Nanobody swaps against a Pseudoalteromonas VOC family protein

The target was a VOC family protein from Pseudoalteromonas.

Target sequence: MSNPFHLSLVVPELRLSEEFYVNFLGCKKGRDTGKWIDIIFFGHQLTLHQETETMKAQSIDHFGVILEKAEWLSIIQKVEVDTLPFVLPPNEKTNDDNSESGKFIINDPAGNLIEFKFYKKSPLIIVS

Starting nanobody, numbered sequentially rather than by an antibody scheme: QVQLQESGGGLVEAGGSLRLSCLGSGLTSVFLLVGWFRQAPGKEREFVASILLRTGITNYADSVKGRFTISRDNAKNTVYLQMSSLKPEDTAVYYCAGFHPRRLLVWGQGTQVTVSS

Backbone model:
Amino acid sequence: MSNPFHLSLVVPELRLSEEFYVNFLGCKKGRDTGKWIDIIFFGHQLTLHQETETMKAQSIDHFGVILEKAEWLSIIQKVEVDTLPFVLPPNEKTNDDNSESGKFIINDPAGNLIEFKFYKKSPLIIVS
Amino acid sequence: QVQLQESGGGLVEAGGSLRLSCLGSGLTSVFLLVGWFRQAPGKEREFVASILLRTGITNYADSVKGRFTISRDNAKNTVYLQMSSLKPEDTAVYYCAGFHPRRLLVWGQGTQVTVSS
């Protein structure tokens, strides 16, 4: 019943970004027009557009996803196996309500900052 | 400073073969993935092939499948593009590029491939 989030990014080399999201991160690809593609980014729609003379990247601070802890740890393992440095190393903390959370940040090939988080108890999202 | 250097371009007759090389400091040990791209005069740059350097997973543009092979030699810190059954439409400047963990997208200078009929 929830509405998936949508994000659109312009990237300098579409197929290098595709390889990162699909084969390194393990996302599935949706539509592919050659000029843009959809990545099924952990249940959300991430559309990547090939940069052109008239379509340039816009700067964003970062984006990301909240994962179950097990999947959050599995991404860390992939990053460590391939020796991709963290922009922000994985860190965990105990929140004021004694729940656990953690986060880390990596780059994609275009230089976008991707933040991966987990919450043991979801603070402001729908609890199922 | 990390730089990529292509080599192996040149003039070749249709049906011939060439092997392009991409060399760079830490190419096979530090980069996450490497790709080959080409640009013919008056056309947009297009993807040719890529390799994930840790796993060896490869991907190819439809126009080159079965004719081109991307590979690596870890001992020489080199990624190759073996081109076979070359056609005049393969004429282009060929570039290697890759995802470096600190420099992000890194490009080579390009090498000319000319296929005569």
């Amino acid at each position: 019943m929830s509405n998936p989030f949508h994000l659109s990014l312009v990237v300098p080399e579409l197929r290098l970004s595709e390889e990162f999201y699909v084969n390194f991160l393990g996302c599935k690809k949706g539509r592919d027009t050659g000029k843009w593609i959809d990545i099924i980014f952990f249940g959300h729609q991430l559309t990547l557009h090939q940069e052109t003379e008239t379509m340039k990247a816009q700067s964003i601070d970062h984006f990301g996803v909240i994962l179950e802890k097990a999947e959050w740890l599995s991404i860390i393992q992939k990053v460590e196996v391939d020796t991709l440095p963290f922009v922000l190393p994985p860190n965990e903390k105990t929140n004021d309500d004694n729940s656990e959370s953690g986060k880390f940040i990596i780059n994609d090939p275009a230089g976008n900052l991707i933040e991966f988080k987990f919450y043991k108890k979801s603070p402001l999202i729908i609890v199922s | 400073q990390v730089q990529l250097q292509e080599s192996g371009g040149g003039l070749v007759e249709a049906g011939g073969s060439l092997r392009l090389s991409c060399l760079g400091s830490g190419l096979t040990s530090v980069f996450l993935l490497v790709g080959w791209f080409r640009q013919a005069p008056g056309k947009e740059r297009e993807f040719v092939a890529s390799i994930l350097l840790r796993t060896g997973i490869t991907n190819y543009a439809d126009s080159v499948k079965g004719r081109f092979t991307i590979s690596r030699d870890n001992a020489k810190n080199t990624v190759y593009l073996q081109m076979s059954s070359l056609k005049p439409e393969d004429t282009a400047v060929y570039y290697c590029a890759g995802f470096h963990p600190r420099r992000l997208l890194v490009w080579g200078q390009g090498t000319q491939v000319t296929v005569s009929s």

All structures and binding effects here were predicted by computation, and none was measured.

Round 1 combined L52Q, R54Y and F99H, and predicted target engagement fell below that of the starting design, the first reference. In CDR2, L52 had rested on target N23, while R54 had formed a salt bridge with target D82 and a hydrogen bond to the V81 backbone. In CDR3, F99 had nestled among target F20, L84, D108 and P109. The variant could not be placed reliably. Losing the charge or either hydrophobic side chain could have been responsible.

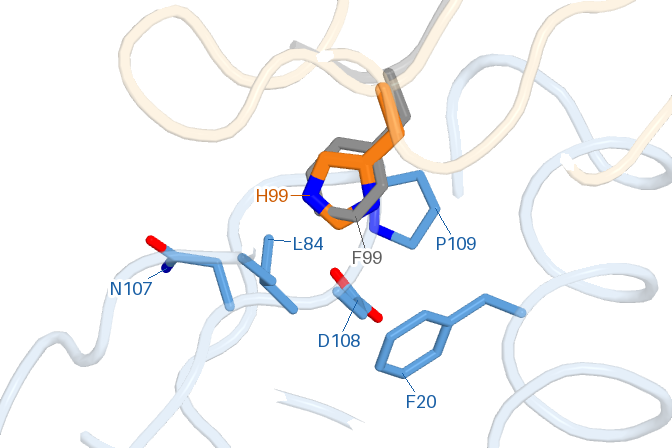
F99H with target F20, L84, N107, D108 and P109, the old side chain in gray, the new in orange and the target's residues in blue. Each close-up shows one of several predicted models, with close polar atoms joined by dashes; only those that persist from model to model count as bonds in the text.

After L33V in round 2, the modelled interface was plausibly less stable than the reference's. L33, in CDR1, had lain against L16 and E19 on a target helix. No clear binding mode emerged with valine, which is also hydrophobic but may have been too short to reach them.

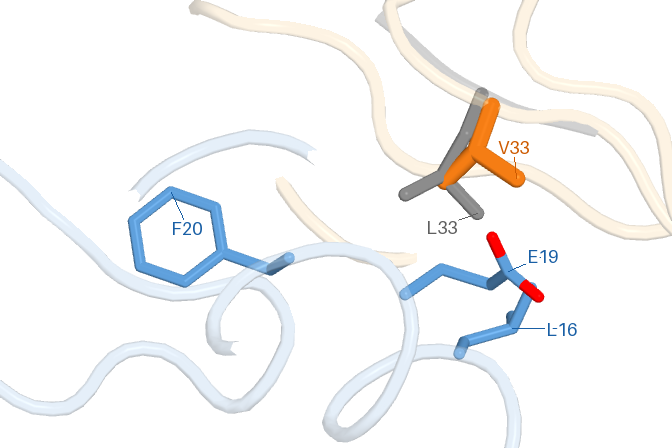
L33V with target L16, E19 and F20.

Round 3 set L105M against the reference, and its predicted binding was inferior. The CDR3 leucine had leaned on target P12. The variant's placement was uncertain, but a flexible, unbranched methionine may have fitted the proline ring less snugly.

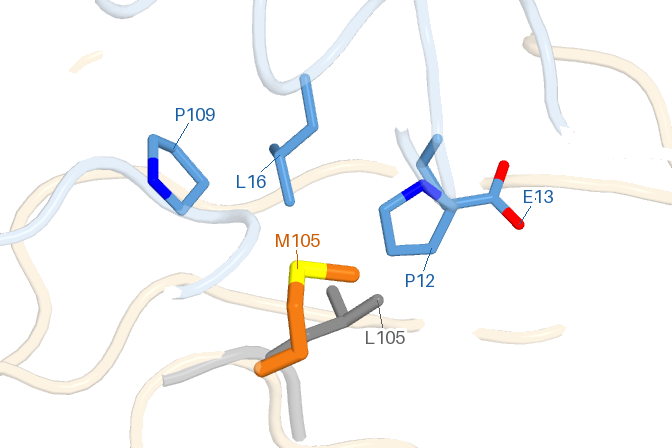
L105M with target P12, E13, L16 and P109.

In round 4, L33D reduced predicted engagement relative to the reference. The complex was poorly defined. Aspartate would put a negative charge where leucine had met the target's hydrophobic L16 and acidic E19, probably suiting neither. Like valine, it also shortened the side chain.

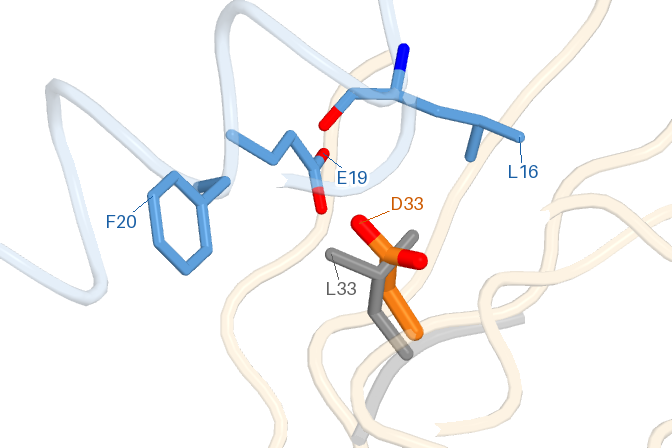
L33D with target L16, E19 and F20.

With L32K, L33Y and F99V in round 5, the modelled interface looked far less stable than the reference's. CDR1 residue L32 had contacted target F20, F24 and D82, sharing F20 with binder F99, while binder L33 covered target L16. No dependable pose remained. Adding a charge, enlarging one side chain and shrinking another probably disrupted this hydrophobic cluster, though the effects could not be separated.

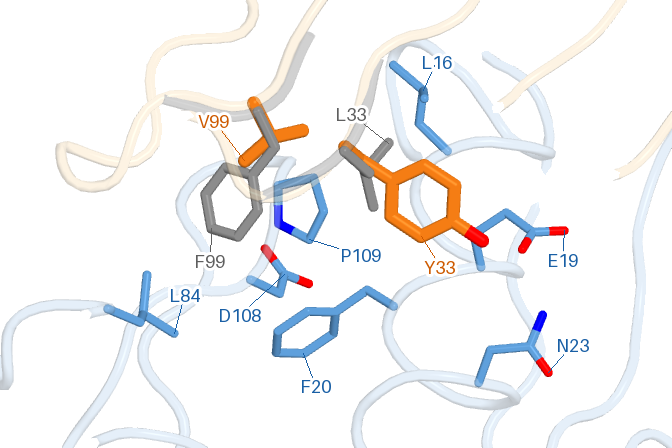
L33Y and F99V, laid onto the earlier design's pose, with target L16, E19, F20, L84 and P109 among the residues drawn.

Round 6 compared a variant carrying L32W, L52E and N59M with the reference, and its computed binding was inferior. It had no settled position on the target. Tryptophan may have crowded target F20 and F24, and glutamate beside target N23 may have been repelled by nearby E19. Methionine also could not replace the hydrogen bond from CDR2 residue N59 to target E19.

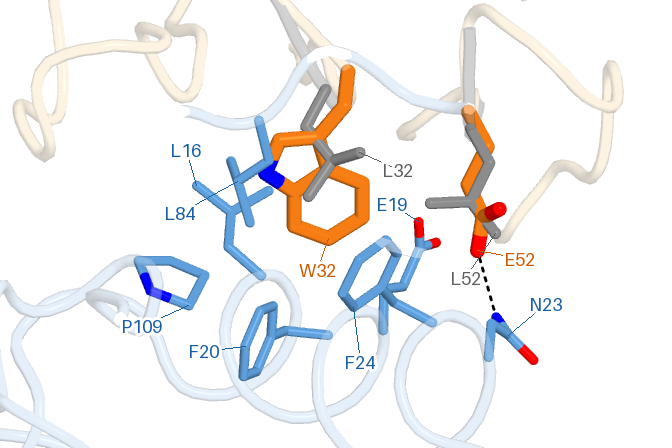
L32W and L52E with target residues including E19, F20, N23 and F24.

G35R, in round 7, sharply reduced predicted engagement relative to the reference. This CDR1 glycine had only grazed target L16, and the variant gave no trustworthy complex. There was probably little room for a long, charged side chain beside that leucine.

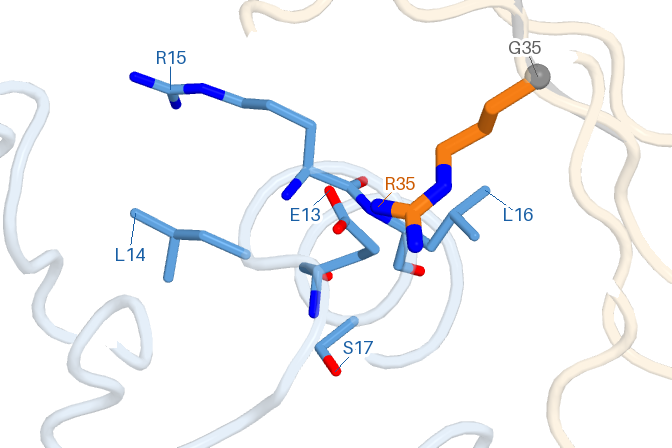
G35R, laid onto the earlier design's pose, with target E13, L14, R15, L16 and S17.

After S29L, G35V and L52N in round 8, the modelled interface was plausibly less stable than the reference's. S29, in CDR1, had made no lasting contact, whereas G35 had bordered target L16 and L52 had touched target N23. With the pose unresolved, added bulk at binder position 35 and lost hydrophobic surface at 52 both remained possible causes.

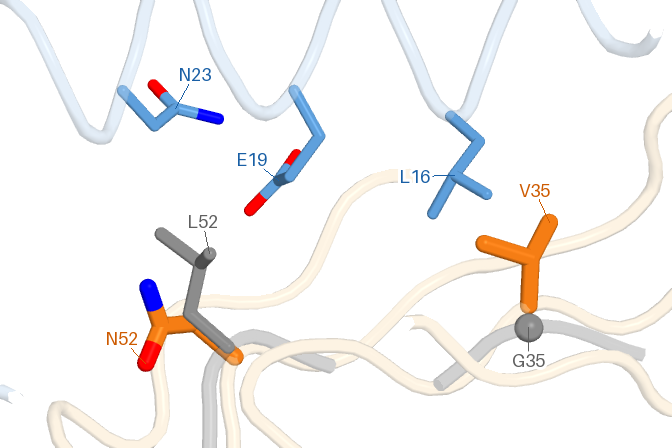
L52N and G35V with target L16, E19 and N23.

Round 9 set S29N against the reference, and their predicted binding was about the same. Neither serine nor asparagine engaged the target consistently, which probably explained the tolerance. Binder R54 lost its hydrogen bond to the target V81 backbone at no evident cost. The starting design remained the reference.

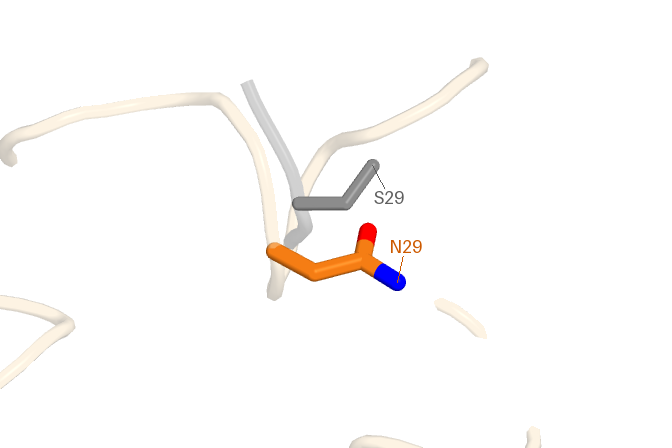
S29N, with no target residue close enough to be drawn.

In round 10, N59Y lowered predicted engagement relative to the reference. Asparagine had both touched target E19 and hydrogen-bonded to it. The variant's orientation was unclear, but tyrosine's much longer reach may have prevented the same bond.

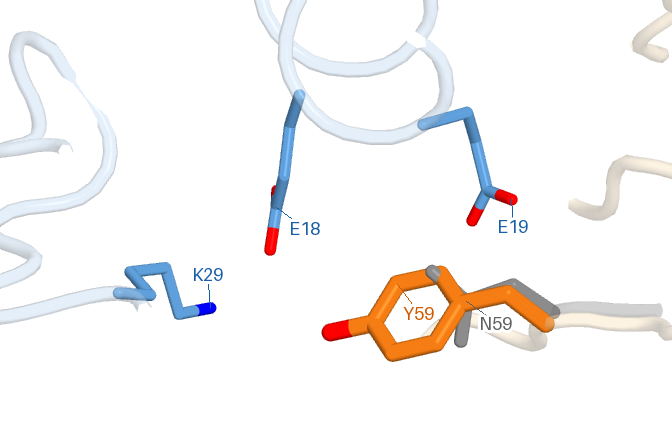
N59Y with target E18, E19 and K29.

After P101K in round 11, the modelled interface looked far more stable than the reference's. The CDR3 proline had contacted only target P85. Lysine kept that contact, extended along target T83 and L84, and hydrogen-bonded to T83 and the D82 backbone. Its long carbon chain and terminal amine apparently suited a loop offering both nonpolar surface and oxygen acceptors. Although the bond from binder R54 to the target V81 backbone disappeared, P101K became the reference.

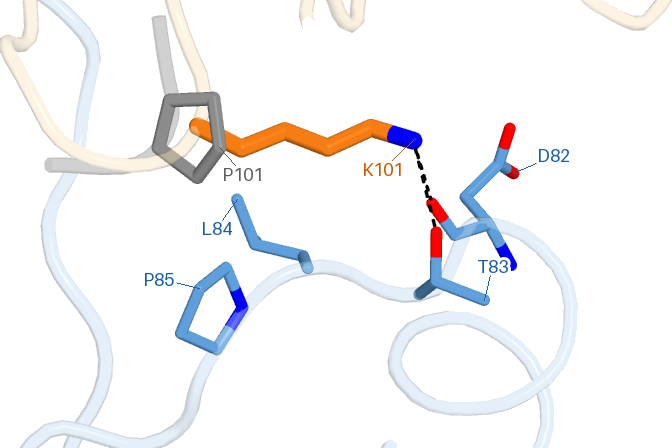
P101K with target D82, T83, L84 and P85.

Round 12 set L32A against this new reference, and its predicted binding was far inferior. Leucine had reached target F20, F24 and D82, and with alanine no convincing pose was found. A methyl group probably left the two aromatic rings poorly covered.

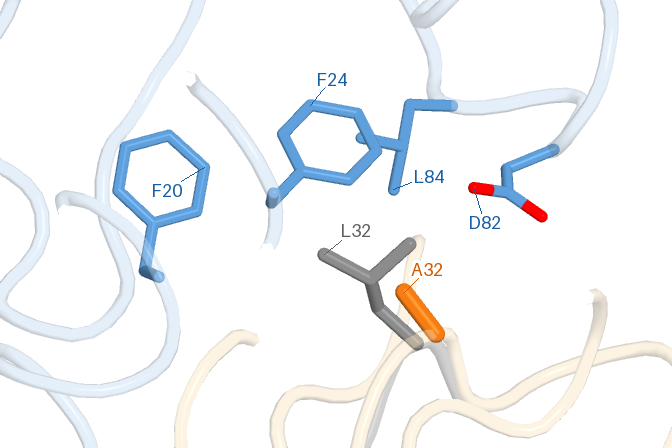
L32A with target F20, F24, D82 and L84.

G98R, in round 13, greatly reduced computed engagement relative to the reference. Like binder G35, this CDR3 glycine had just brushed target L16, and again the arginine variant could not be positioned reliably. The light contact may have reflected a tight space with no room for a large side chain.

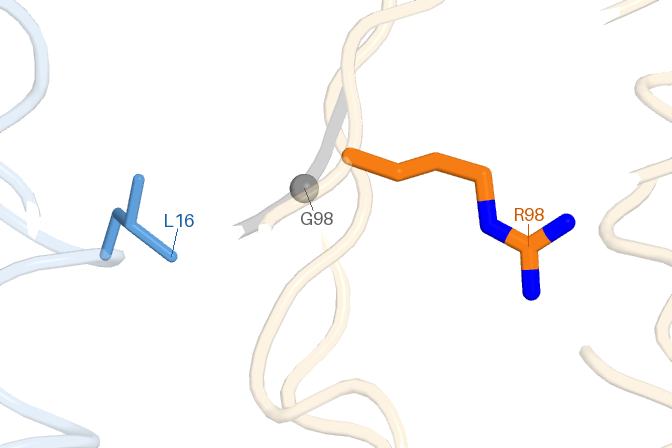
G98R with target L16.

With I57K in round 14, the modelled interface was plausibly as stable as before. The CDR2 isoleucine had rested on target N23, and lysine kept that contact while adding a hydrogen bond to it. The bond brought no clear gain, perhaps because water competes well for such partners. The swap was not retained in this round.

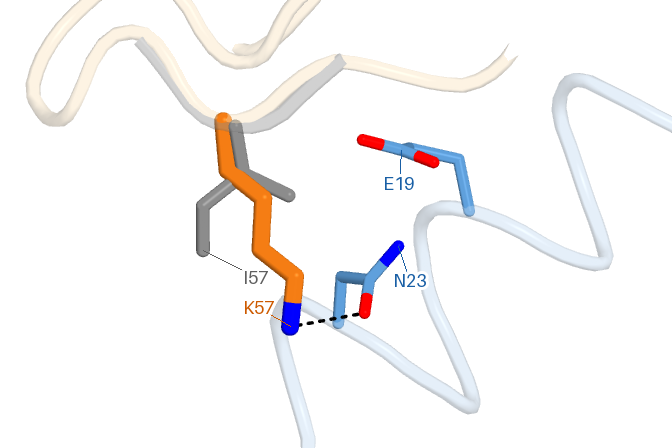
I57K with target E19 and N23.

Round 15 compared L52F with the reference, and its predicted binding was superior. Leucine had met only target N23, whereas phenylalanine spread over target E19, N23 and F24. A broad, nonpolar ring seemed to suit this helix face, consistent with the poorer results of the combinations that had placed polar residues here. Binder L33 lost a contact with target F20, but L52F joined P101K in the reference.

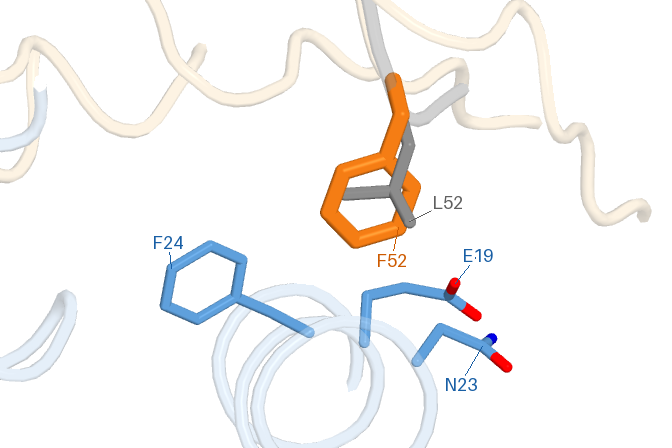
L52F with target E19, N23 and F24.

Round 16 combined I57K, R102F and L104G, and predicted engagement improved over the reference. I57 by then had no persistent contact, and lysine only skimmed target N23. In CDR3, F102 settled against target P85, which arginine had hardly reached. G104 gave up leucine's contact with target N107 and lightly touched P109. Framework residue R45 also gained a hydrogen bond to the target P12 backbone. An aromatic ring against proline is often favorable, but no single swap could be credited. All three were carried forward.

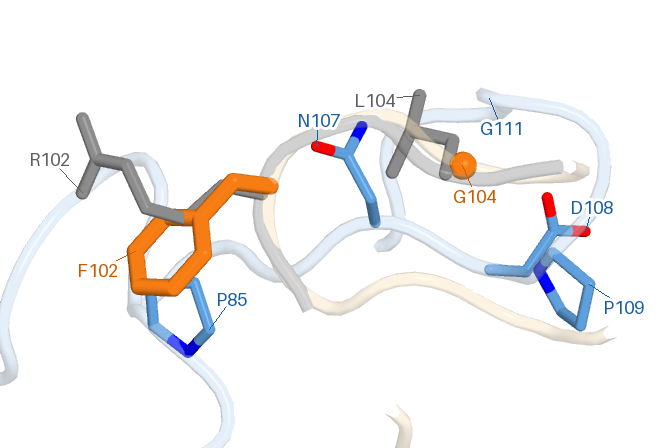
L104G and R102F with target P85, N107, D108, P109 and G111.

When G98R was tried on the updated reference in round 17, the modelled interface looked far less stable. Glycine had still lain at the edge of target L16, and arginine again left the complex ill defined. The intervening swaps had apparently opened no room for it.

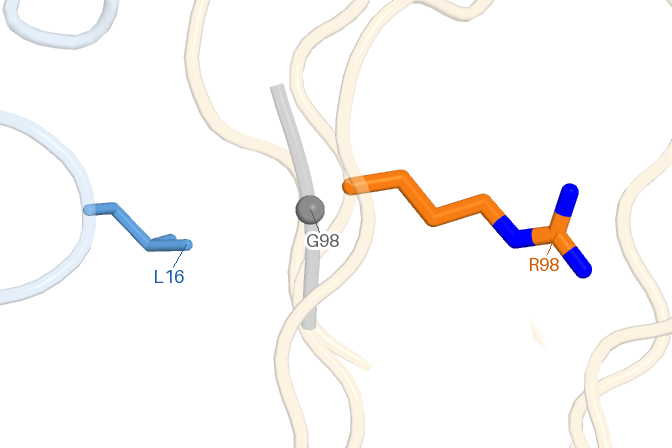
G98R beside target L16.

Round 18 set L105Y against the reference, and its predicted binding was inferior. Leucine had contacted target P12 and shared a backbone-to-backbone hydrogen bond with target P109. Tyrosine touched target P12, E13, L16, P109 and A110, and hydrogen-bonded to S17 and the E13 backbone. However, the bond to P109 vanished, as did the one from binder R45 to target P12. The larger ring may have gained its contacts by displacing better-aligned ones, and the swap was dropped.

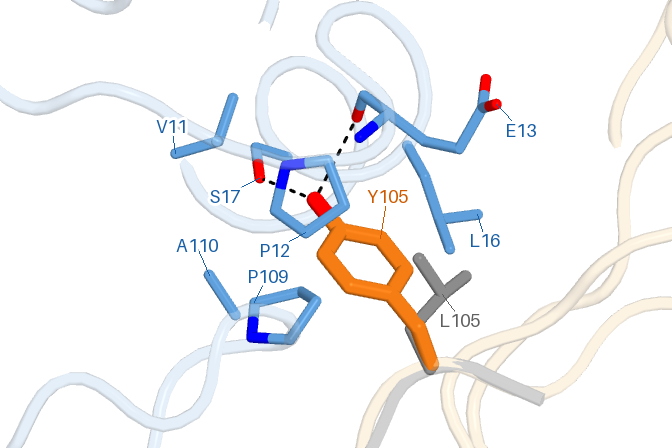
L105Y with target P12, E13, L16, S17, P109 and A110.

The best design overall came from round 16 and carried L52F, I57K, P101K, R102F and L104G. Its interface was confidently modelled, and its predicted binding was far better than the starting design's.

Final sequence: QVQLQESGGGLVEAGGSLRLSCLGSGLTSVFLLVGWFRQAPGKEREFVASIFLRTGKTNYADSVKGRFTISRDNAKNTVYLQMSSLKPEDTAVYYCAGFHKFRGLVWGQGTQVTVSS

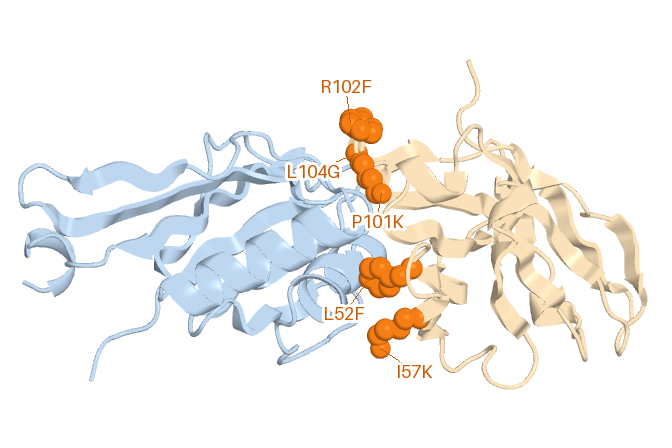
The whole final complex, with the target in pale blue, the binder in pale orange and side chains that differ from the start as orange spheres.

Against this target, the predictions favored a hydrophobic center, with binder L32 on target F20 and F24, binder L33 on target L16 and E19, and binder F99 among target F20, L84 and P109. They also favored an aromatic ring at binder position 52, spanning target E19, N23 and F24, and especially a long hydrogen-bond donor, lysine, at 101 to follow target D82 to P85. Binder F102 on target P85 was supported only in combination with K57 and G104. At 105, leucine was preferred to methionine or tyrosine.

Around that center, the favored design kept salt bridges from binder E44, R45 and R54 to target K35, E13 and D82, respectively, and the hydrogen bond from binder N59 to target E19. Framework aromatics F37, F47 and W107, which were never varied, covered target E13, R15 and L16.

The predictions disfavored shortening the binder's leucines at 32 or 33, placing tyrosine at 59, and putting arginine at either of the glycines, 35 and 98, that bordered target L16. Extra contacts alone did not ensure better predicted binding, particularly when they came at the expense of backbone hydrogen bonds.